A binder for this barstar (barnase inhibitor) domain-containing protein from Streptomyces faced a mixed chemical problem. The site set hydrophobic side chains, which favor burial, beside charges and exposed backbone, which need polar partners when they lose water. All structures and binding outcomes described here were computed, not measured.

Target sequence: MSAEDEFIDAWVDVEELLPWLPLDPYFVGEDRRDALVEVLKGSRLSVLEIDLAGVREEGGLQAGLAQALAKPEEYEDNWDALRDLLQERGAERPWQIAVVFTSASSFLRADVHGFVRSVALLHSFAREMSDLDDPYGQLELFYVGDWTTES

Starting minibinder, 66 residues: SVNIEDVVEALRRVGKVIRQYYGGELEGDPERAESAKRAIAEFKEIEEIPDNEEMARRLRALAASV

Structure prediction before any mutation:
């Protein structure tokens, strides 16, 4: 059985698990946070909860994720290093993670530029990790916050 | 000031285009594939705009075009 066949069999379809999810990127309201986390923890995805409260630029998000991934001592805080970390962790066996960013709307309010770049880069990494020619993992990204202007 | 709902919706609309392009859904439709490629290229330019209001304005305009 090829690595591609094993990865397809192991793939977690989060939209089947959470049929109420909007289209990705998954911007999730605070009222759904506990349900989201509970369901994800019941799956084979490893769940990382990262609080973005107080994060005011993209470097803070990148560093928080790297730390949750148990970055090595010599790690340099930048996006290329984060991509390499994800790739190295999957090199032996494809791995599957769900990252739940909380207070994500407060980051967007603090720095639109940093938020947009972070989302774009993380989704690029997720696409690379599941490349069918050479898959090394599954990365699912959830942004919990207050996404309405009415509150 | 920047409307966060507009940014979220724009990221969803542009995200759909990106998924369609890299997911191979546009194979066999060269006009849509070329249009998606242009939108992705414009999004990459928008990522580098340091001014929050200008970035949000350009992002909203791009999202409306897709």

The binder's first helix lay across the target's Phe27, Leu108 and Trp147, while its second and third helices met the target helix bearing Val112, His113 and Val116. Each trial made one swap in the best design so far, called the parent.

The first trial, N52F, replaced a third-helix asparagine that rested against the target's Val112 and hydrogen-bonded to the backbone of His113. With this swap, the modelled complex seemed far more loosely bound. No reliable bound arrangement emerged, so the new contacts were unknown. Probably the ring was too bulky, and it could not supply the hydrogen bond.

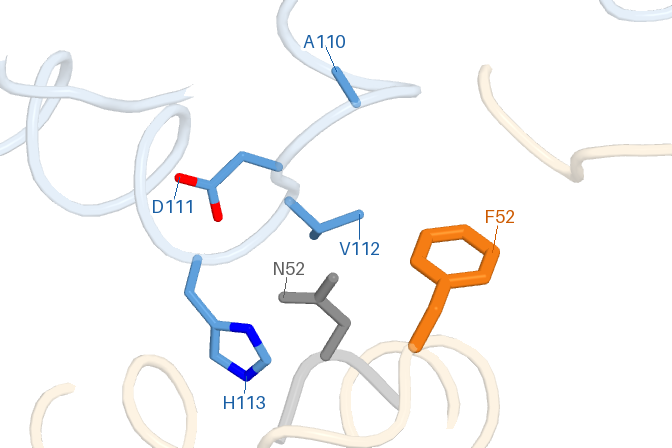
N52F near target residues Ala110 to His113, with the old side chain gray, the new one orange and the target's residues blue. Throughout, dashed lines are the polar contacts of just the one model drawn; only those that persist from model to model count as bonds in the text.

E5Q altered a first-helix glutamate that touched the target's Thr148 and Thr149, hydrogen-bonding to the latter's side chain and backbone. The variant was predicted to bind about as well as the parent. Glutamine touched both threonines without those bonds, suggesting that they contributed little.

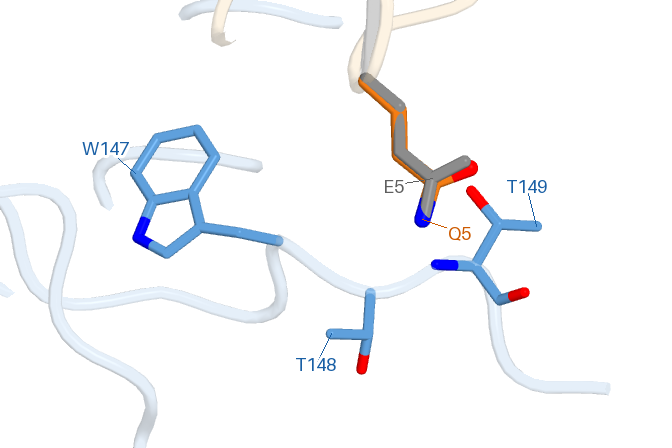
E5Q beside the target's Trp147, Thr148 and Thr149.

Y22I replaced a first-helix tyrosine lying against the target's Arg127. By the model's account, this likely diminished binding. Isoleucine still reached Arg127, but a flat aromatic ring probably suited arginine's flat, positive group better than a branched hydrocarbon did.

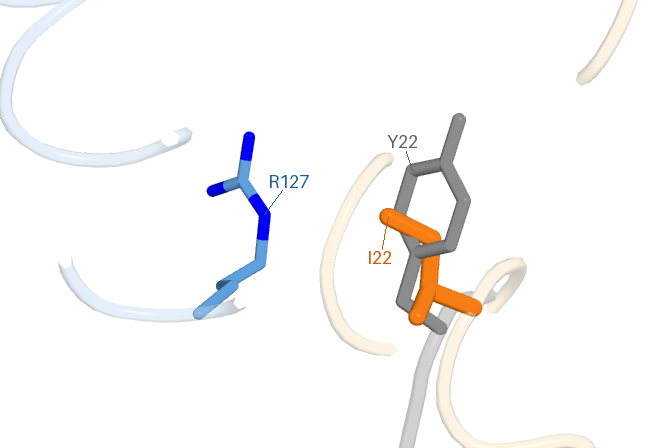
Y22I beside the target's Arg127.

E5S returned to the binder glutamate beside the target's Thr148 and Thr149. The binder was expected to grip about as tightly as the parent. Serine only grazed the target's Trp147 and Thr149, further evidence that the glutamate's contacts were dispensable.

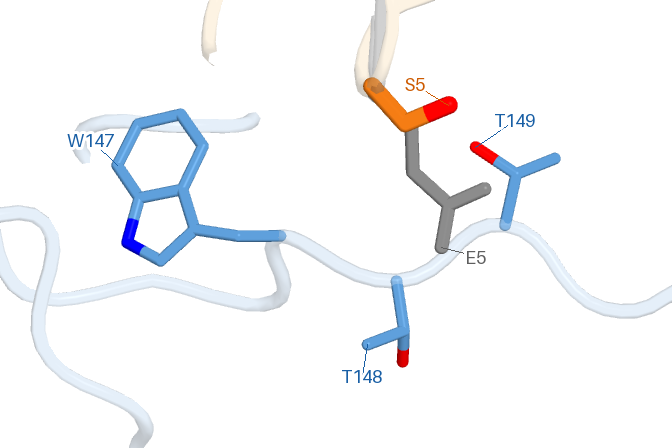
E5S with the target's Trp147, Thr148 and Thr149.

E48K reversed the charge of a second-helix glutamate that formed a salt bridge with the target's Arg117. Predicted binding was comparable. Lysine merely brushed the target's His113. Elsewhere, binder Asn3 met target Thr149, and binder Glu47 left target Ala120. Either the bridge was worth little, as is common near water, or the changes offset each other.

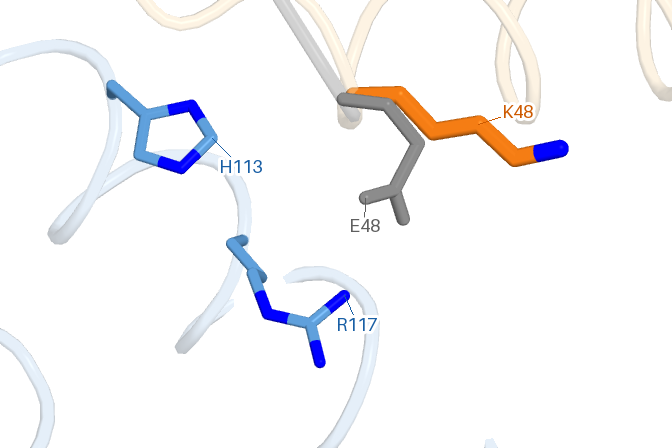
E48K near the target's His113 and Arg117.

N52D put a charge on the binder position that met the target's Val112 and the backbone of His113. In the model, the variant associated about as readily as the parent. Aspartate stayed against Val112 and bonded to the backbone of both residues, though close to the target's negative Asp111. A small hydrogen-bond acceptor apparently fitted, with repulsion perhaps cancelling any gain.

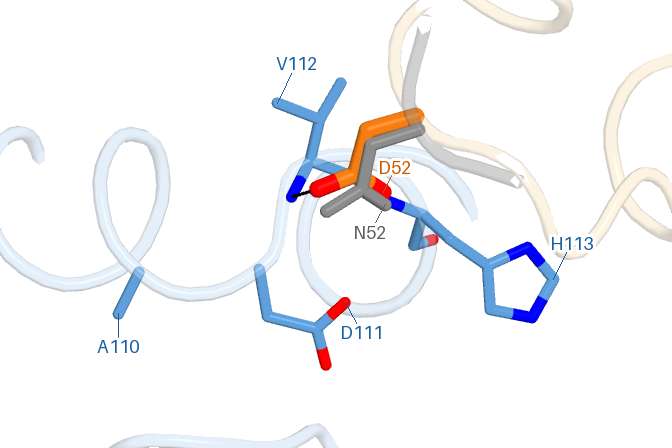
N52D beside target residues Ala110 to His113.

R19K changed a first-helix arginine that lay against the target's Asp24, pairing with its charge and bonding to its backbone. The computed complex seemed about as tightly bound. Lysine only skimmed the target's Glu15 and Asp24, while binder Asn52 gained a bond to the backbone of target Val112. This salt bridge also appeared replaceable.

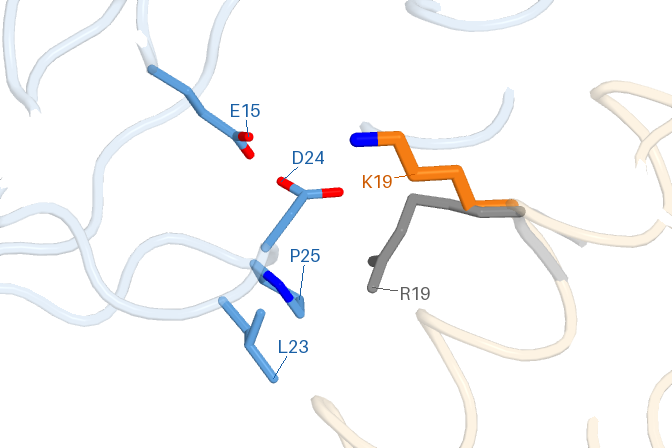
R19K near the target's Glu15, Leu23, Asp24 and Pro25.

I18W enlarged a first-helix isoleucine that scarcely reached the target's Arg127. The variant was predicted to bind worse. Tryptophan made the same glancing contact, so the interface offered no clear explanation.

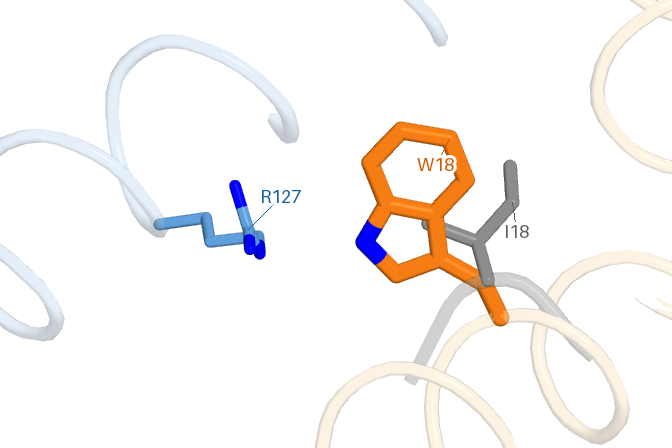
I18W near the target's Arg127.

V7W replaced a first-helix valine nestled against the target's Leu108. According to the model, this likely diminished binding greatly. The binder could not be placed with confidence, plausibly because a space suited to valine could not hold tryptophan's fused rings.

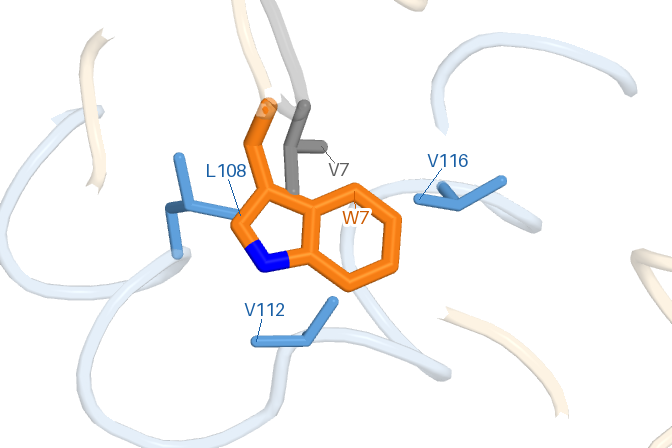
V7W with the target's Leu108, Val112 and Val116.

I49Y changed a binder loop residue whose backbone hydrogen-bonded to the target's His113. The expected grip was looser than the parent's. The bond survived, and binder Asn52 gained one to the backbone of target Val112, so the contacts did not explain the loss.

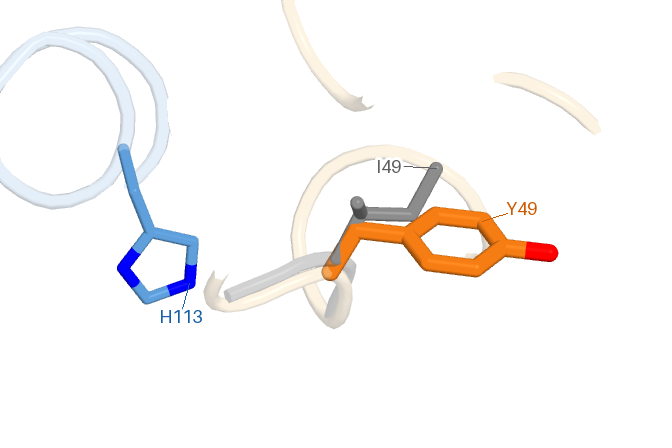
I49Y beside the target's His113.

I18D placed an acid where the binder's isoleucine had grazed the target's Arg127. Predicted binding was poorer, even though aspartate formed a salt bridge with that arginine. Since tryptophan also fared worse, isoleucine may have supported the binder's own helix or packing in a way neither replacement could.

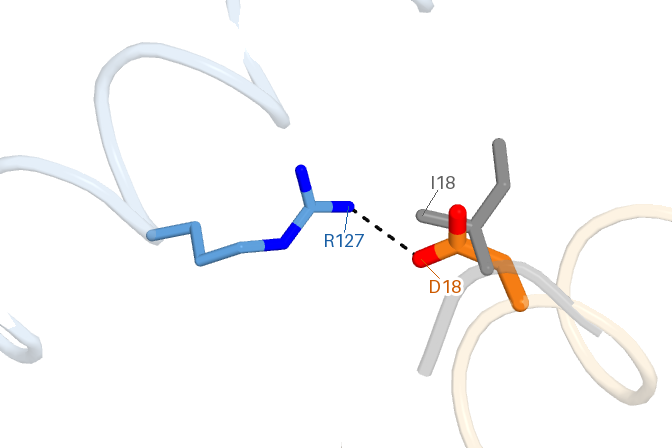
I18D near the target's Arg127.

E47D shortened a second-helix glutamate resting on the target's Ala120. The modelled variant associated less readily than the parent. Aspartate instead paired with the target's Arg117, while binder Ile18 and Leu59 settled against target Arg127 and Val116, respectively. Aspartate's poorer fit in helices may have outweighed these additions.

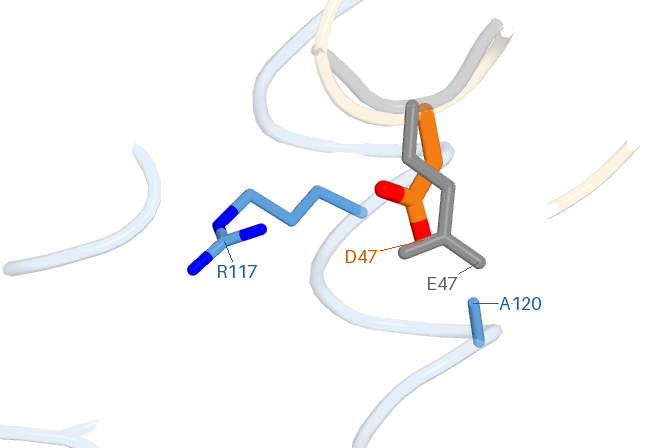
E47D with the target's Arg117 and Ala120.

P50S replaced a binder loop proline in faint contact with the target's His113. The predicted complex seemed about as tightly bound. Serine remained equally peripheral, suggesting that proline's rigidity was not essential.

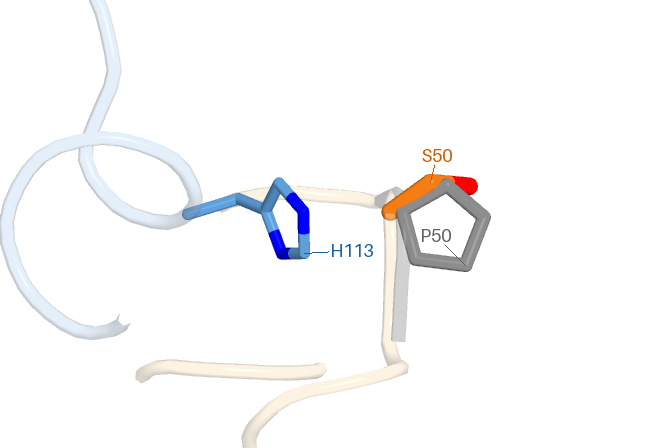
P50S near the target's His113.

N52Y revisited the binder asparagine held against the target's Val112 and the backbone of His113. The variant was predicted to bind far worse, and no trustworthy placement was found. Both aromatic swaps had now fared badly where aspartate was tolerated, pointing to a need for a compact, polar side chain.

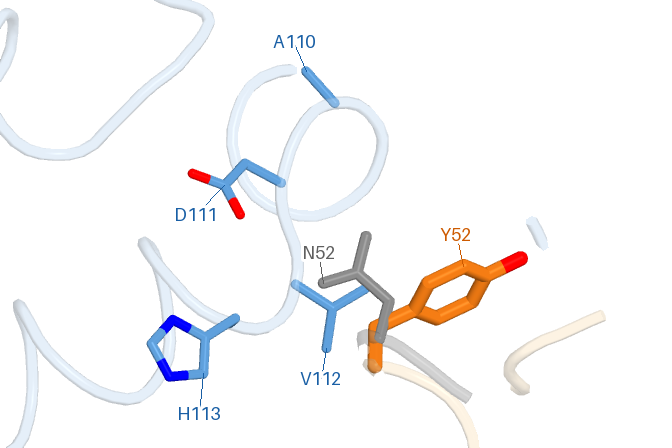
N52Y near target residues Ala110 to His113.

M55L, still made on the starting design, replaced a third-helix methionine touching the target's Val112, His113 and Val116. The model indicated that this likely enhanced binding, and the variant became the parent. Leucine retained His113 and Val116 but gave up Val112, whose backbone gained a bond from binder Asn52. Binder Glu47 lost its contact with target Ala120. The less flexible leucine may have fitted this hydrophobic surface while sacrificing less freedom of motion.

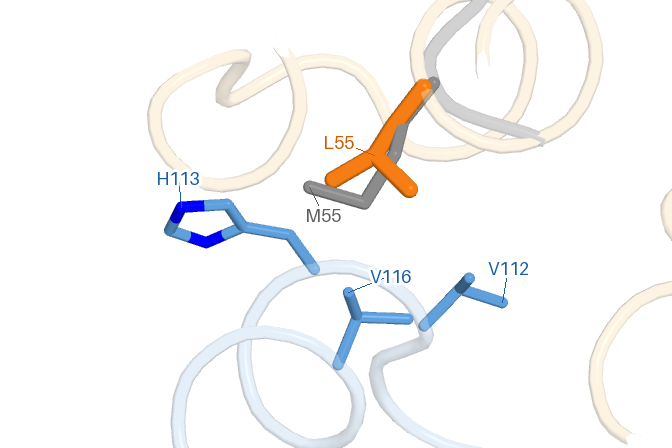
M55L with the target's Val112, His113 and Val116.

G15Y added a side chain at a first-helix glycine that had no steady contact with the target. The binder was expected to grip more tightly than its Leu55 parent, and both swaps were carried forward. Tyrosine reached the target's Pro25, Val119 and His123, although binder Leu11 lost touch with target Phe115. The ring probably filled vacant space between a target loop and helix, and replacing glycine may also have steadied the binder's helix.

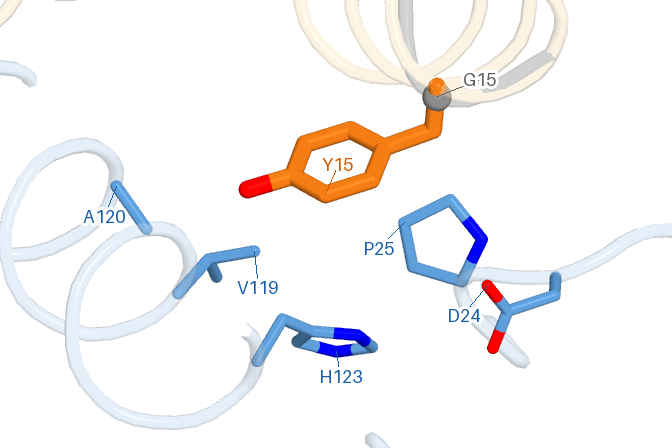
G15Y with the target's Pro25, Val119 and His123.

P50K changed the binder loop proline that lightly brushed the target's His113. Predicted binding was comparable to the new parent's. Lysine lay against His113, binder Asn3 met target Thr149, and binder Glu47 paired with target Arg117. As with serine, the side chain here seemed to matter little.

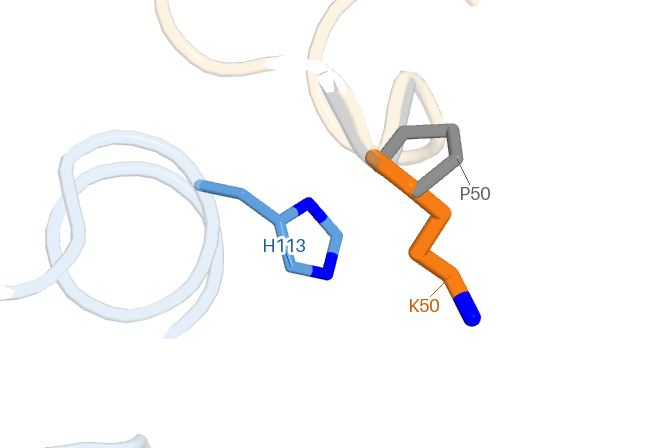
P50K beside the target's His113.

R12M replaced a first-helix arginine that hydrogen-bonded to the backbone of the target's Phe27. The computed variant associated about as readily as the parent. Methionine leaned on Phe27 instead, while binder Asn52 lost contact with target Asp111. Hydrophobic contact may have compensated for the missing bond.

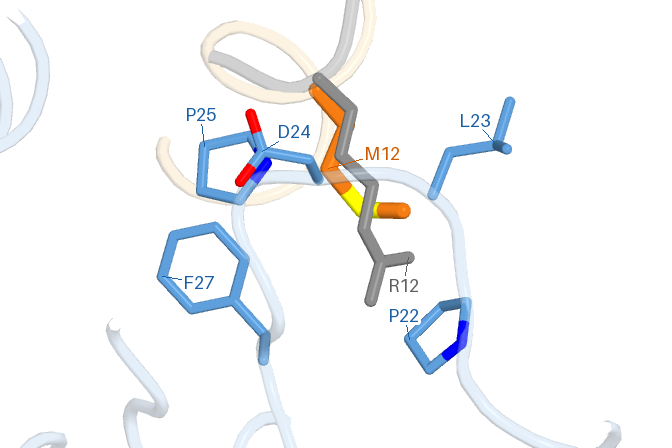
R12M near the target's Pro22, Pro25 and Phe27.

I4Y enlarged a first-helix isoleucine lying against the target's Leu108 and Arg109. The modelled complex seemed about as tightly bound. Tyrosine kept those partners, reached target Val112 and bonded to the backbone of Arg109. Binder Leu11 regained target Phe115, while binder Asn52 left target Asp111. There was apparently room for a ring, but no net benefit.

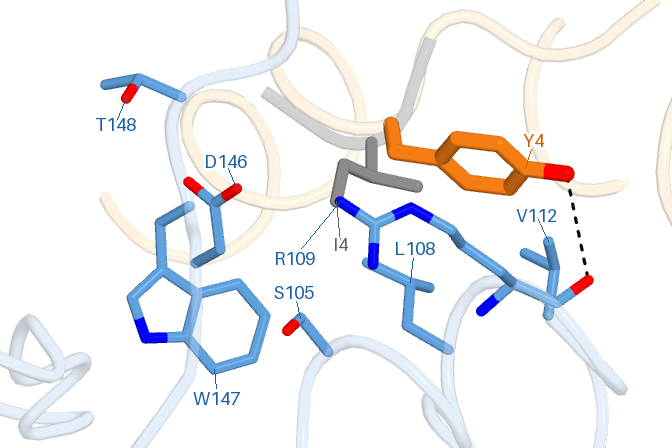
I4Y with the target's Leu108, Arg109 and Val112.

The best design carried M55L and G15Y. It was predicted to bind better than the start, with a confidently modelled interface.

Final sequence: SVNIEDVVEALRRVYKVIRQYYGGELEGDPERAESAKRAIAEFKEIEEIPDNEELARRLRALAASV

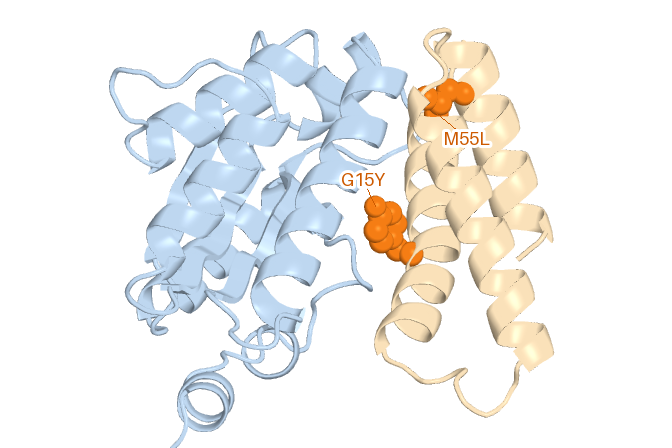
The final complex, with the target pale blue, the binder pale orange and the binder's changed Tyr15 and Leu55 side chains as orange spheres.

Overall, the predictions favored close hydrophobic fit. The binder's Ile4 and Val7 covered target Leu108, its Val8 and Leu11 met target Phe27, and its Phe43 rested on target Val116 and Ala120, though Val8, Leu11 and Phe43 were never varied. The gains came from tyrosine at binder position 15, spanning the target's Pro25, Val119 and His123, and leucine at 55, against its His113 and Val116. The predictions also favored a small polar residue at binder position 52 to bond with the target's backbone, tyrosine at 22 beside target Arg127, and keeping the binder's Ile18, Glu47 and Ile49.

Binder positions 4, 5, 12, 19, 48 and 50 tolerated the swaps tried, and extra salt bridges or hydrogen bonds did not reliably improve predicted binding. Above all, the predictions favored avoiding bulky rings at binder positions 7 and 52.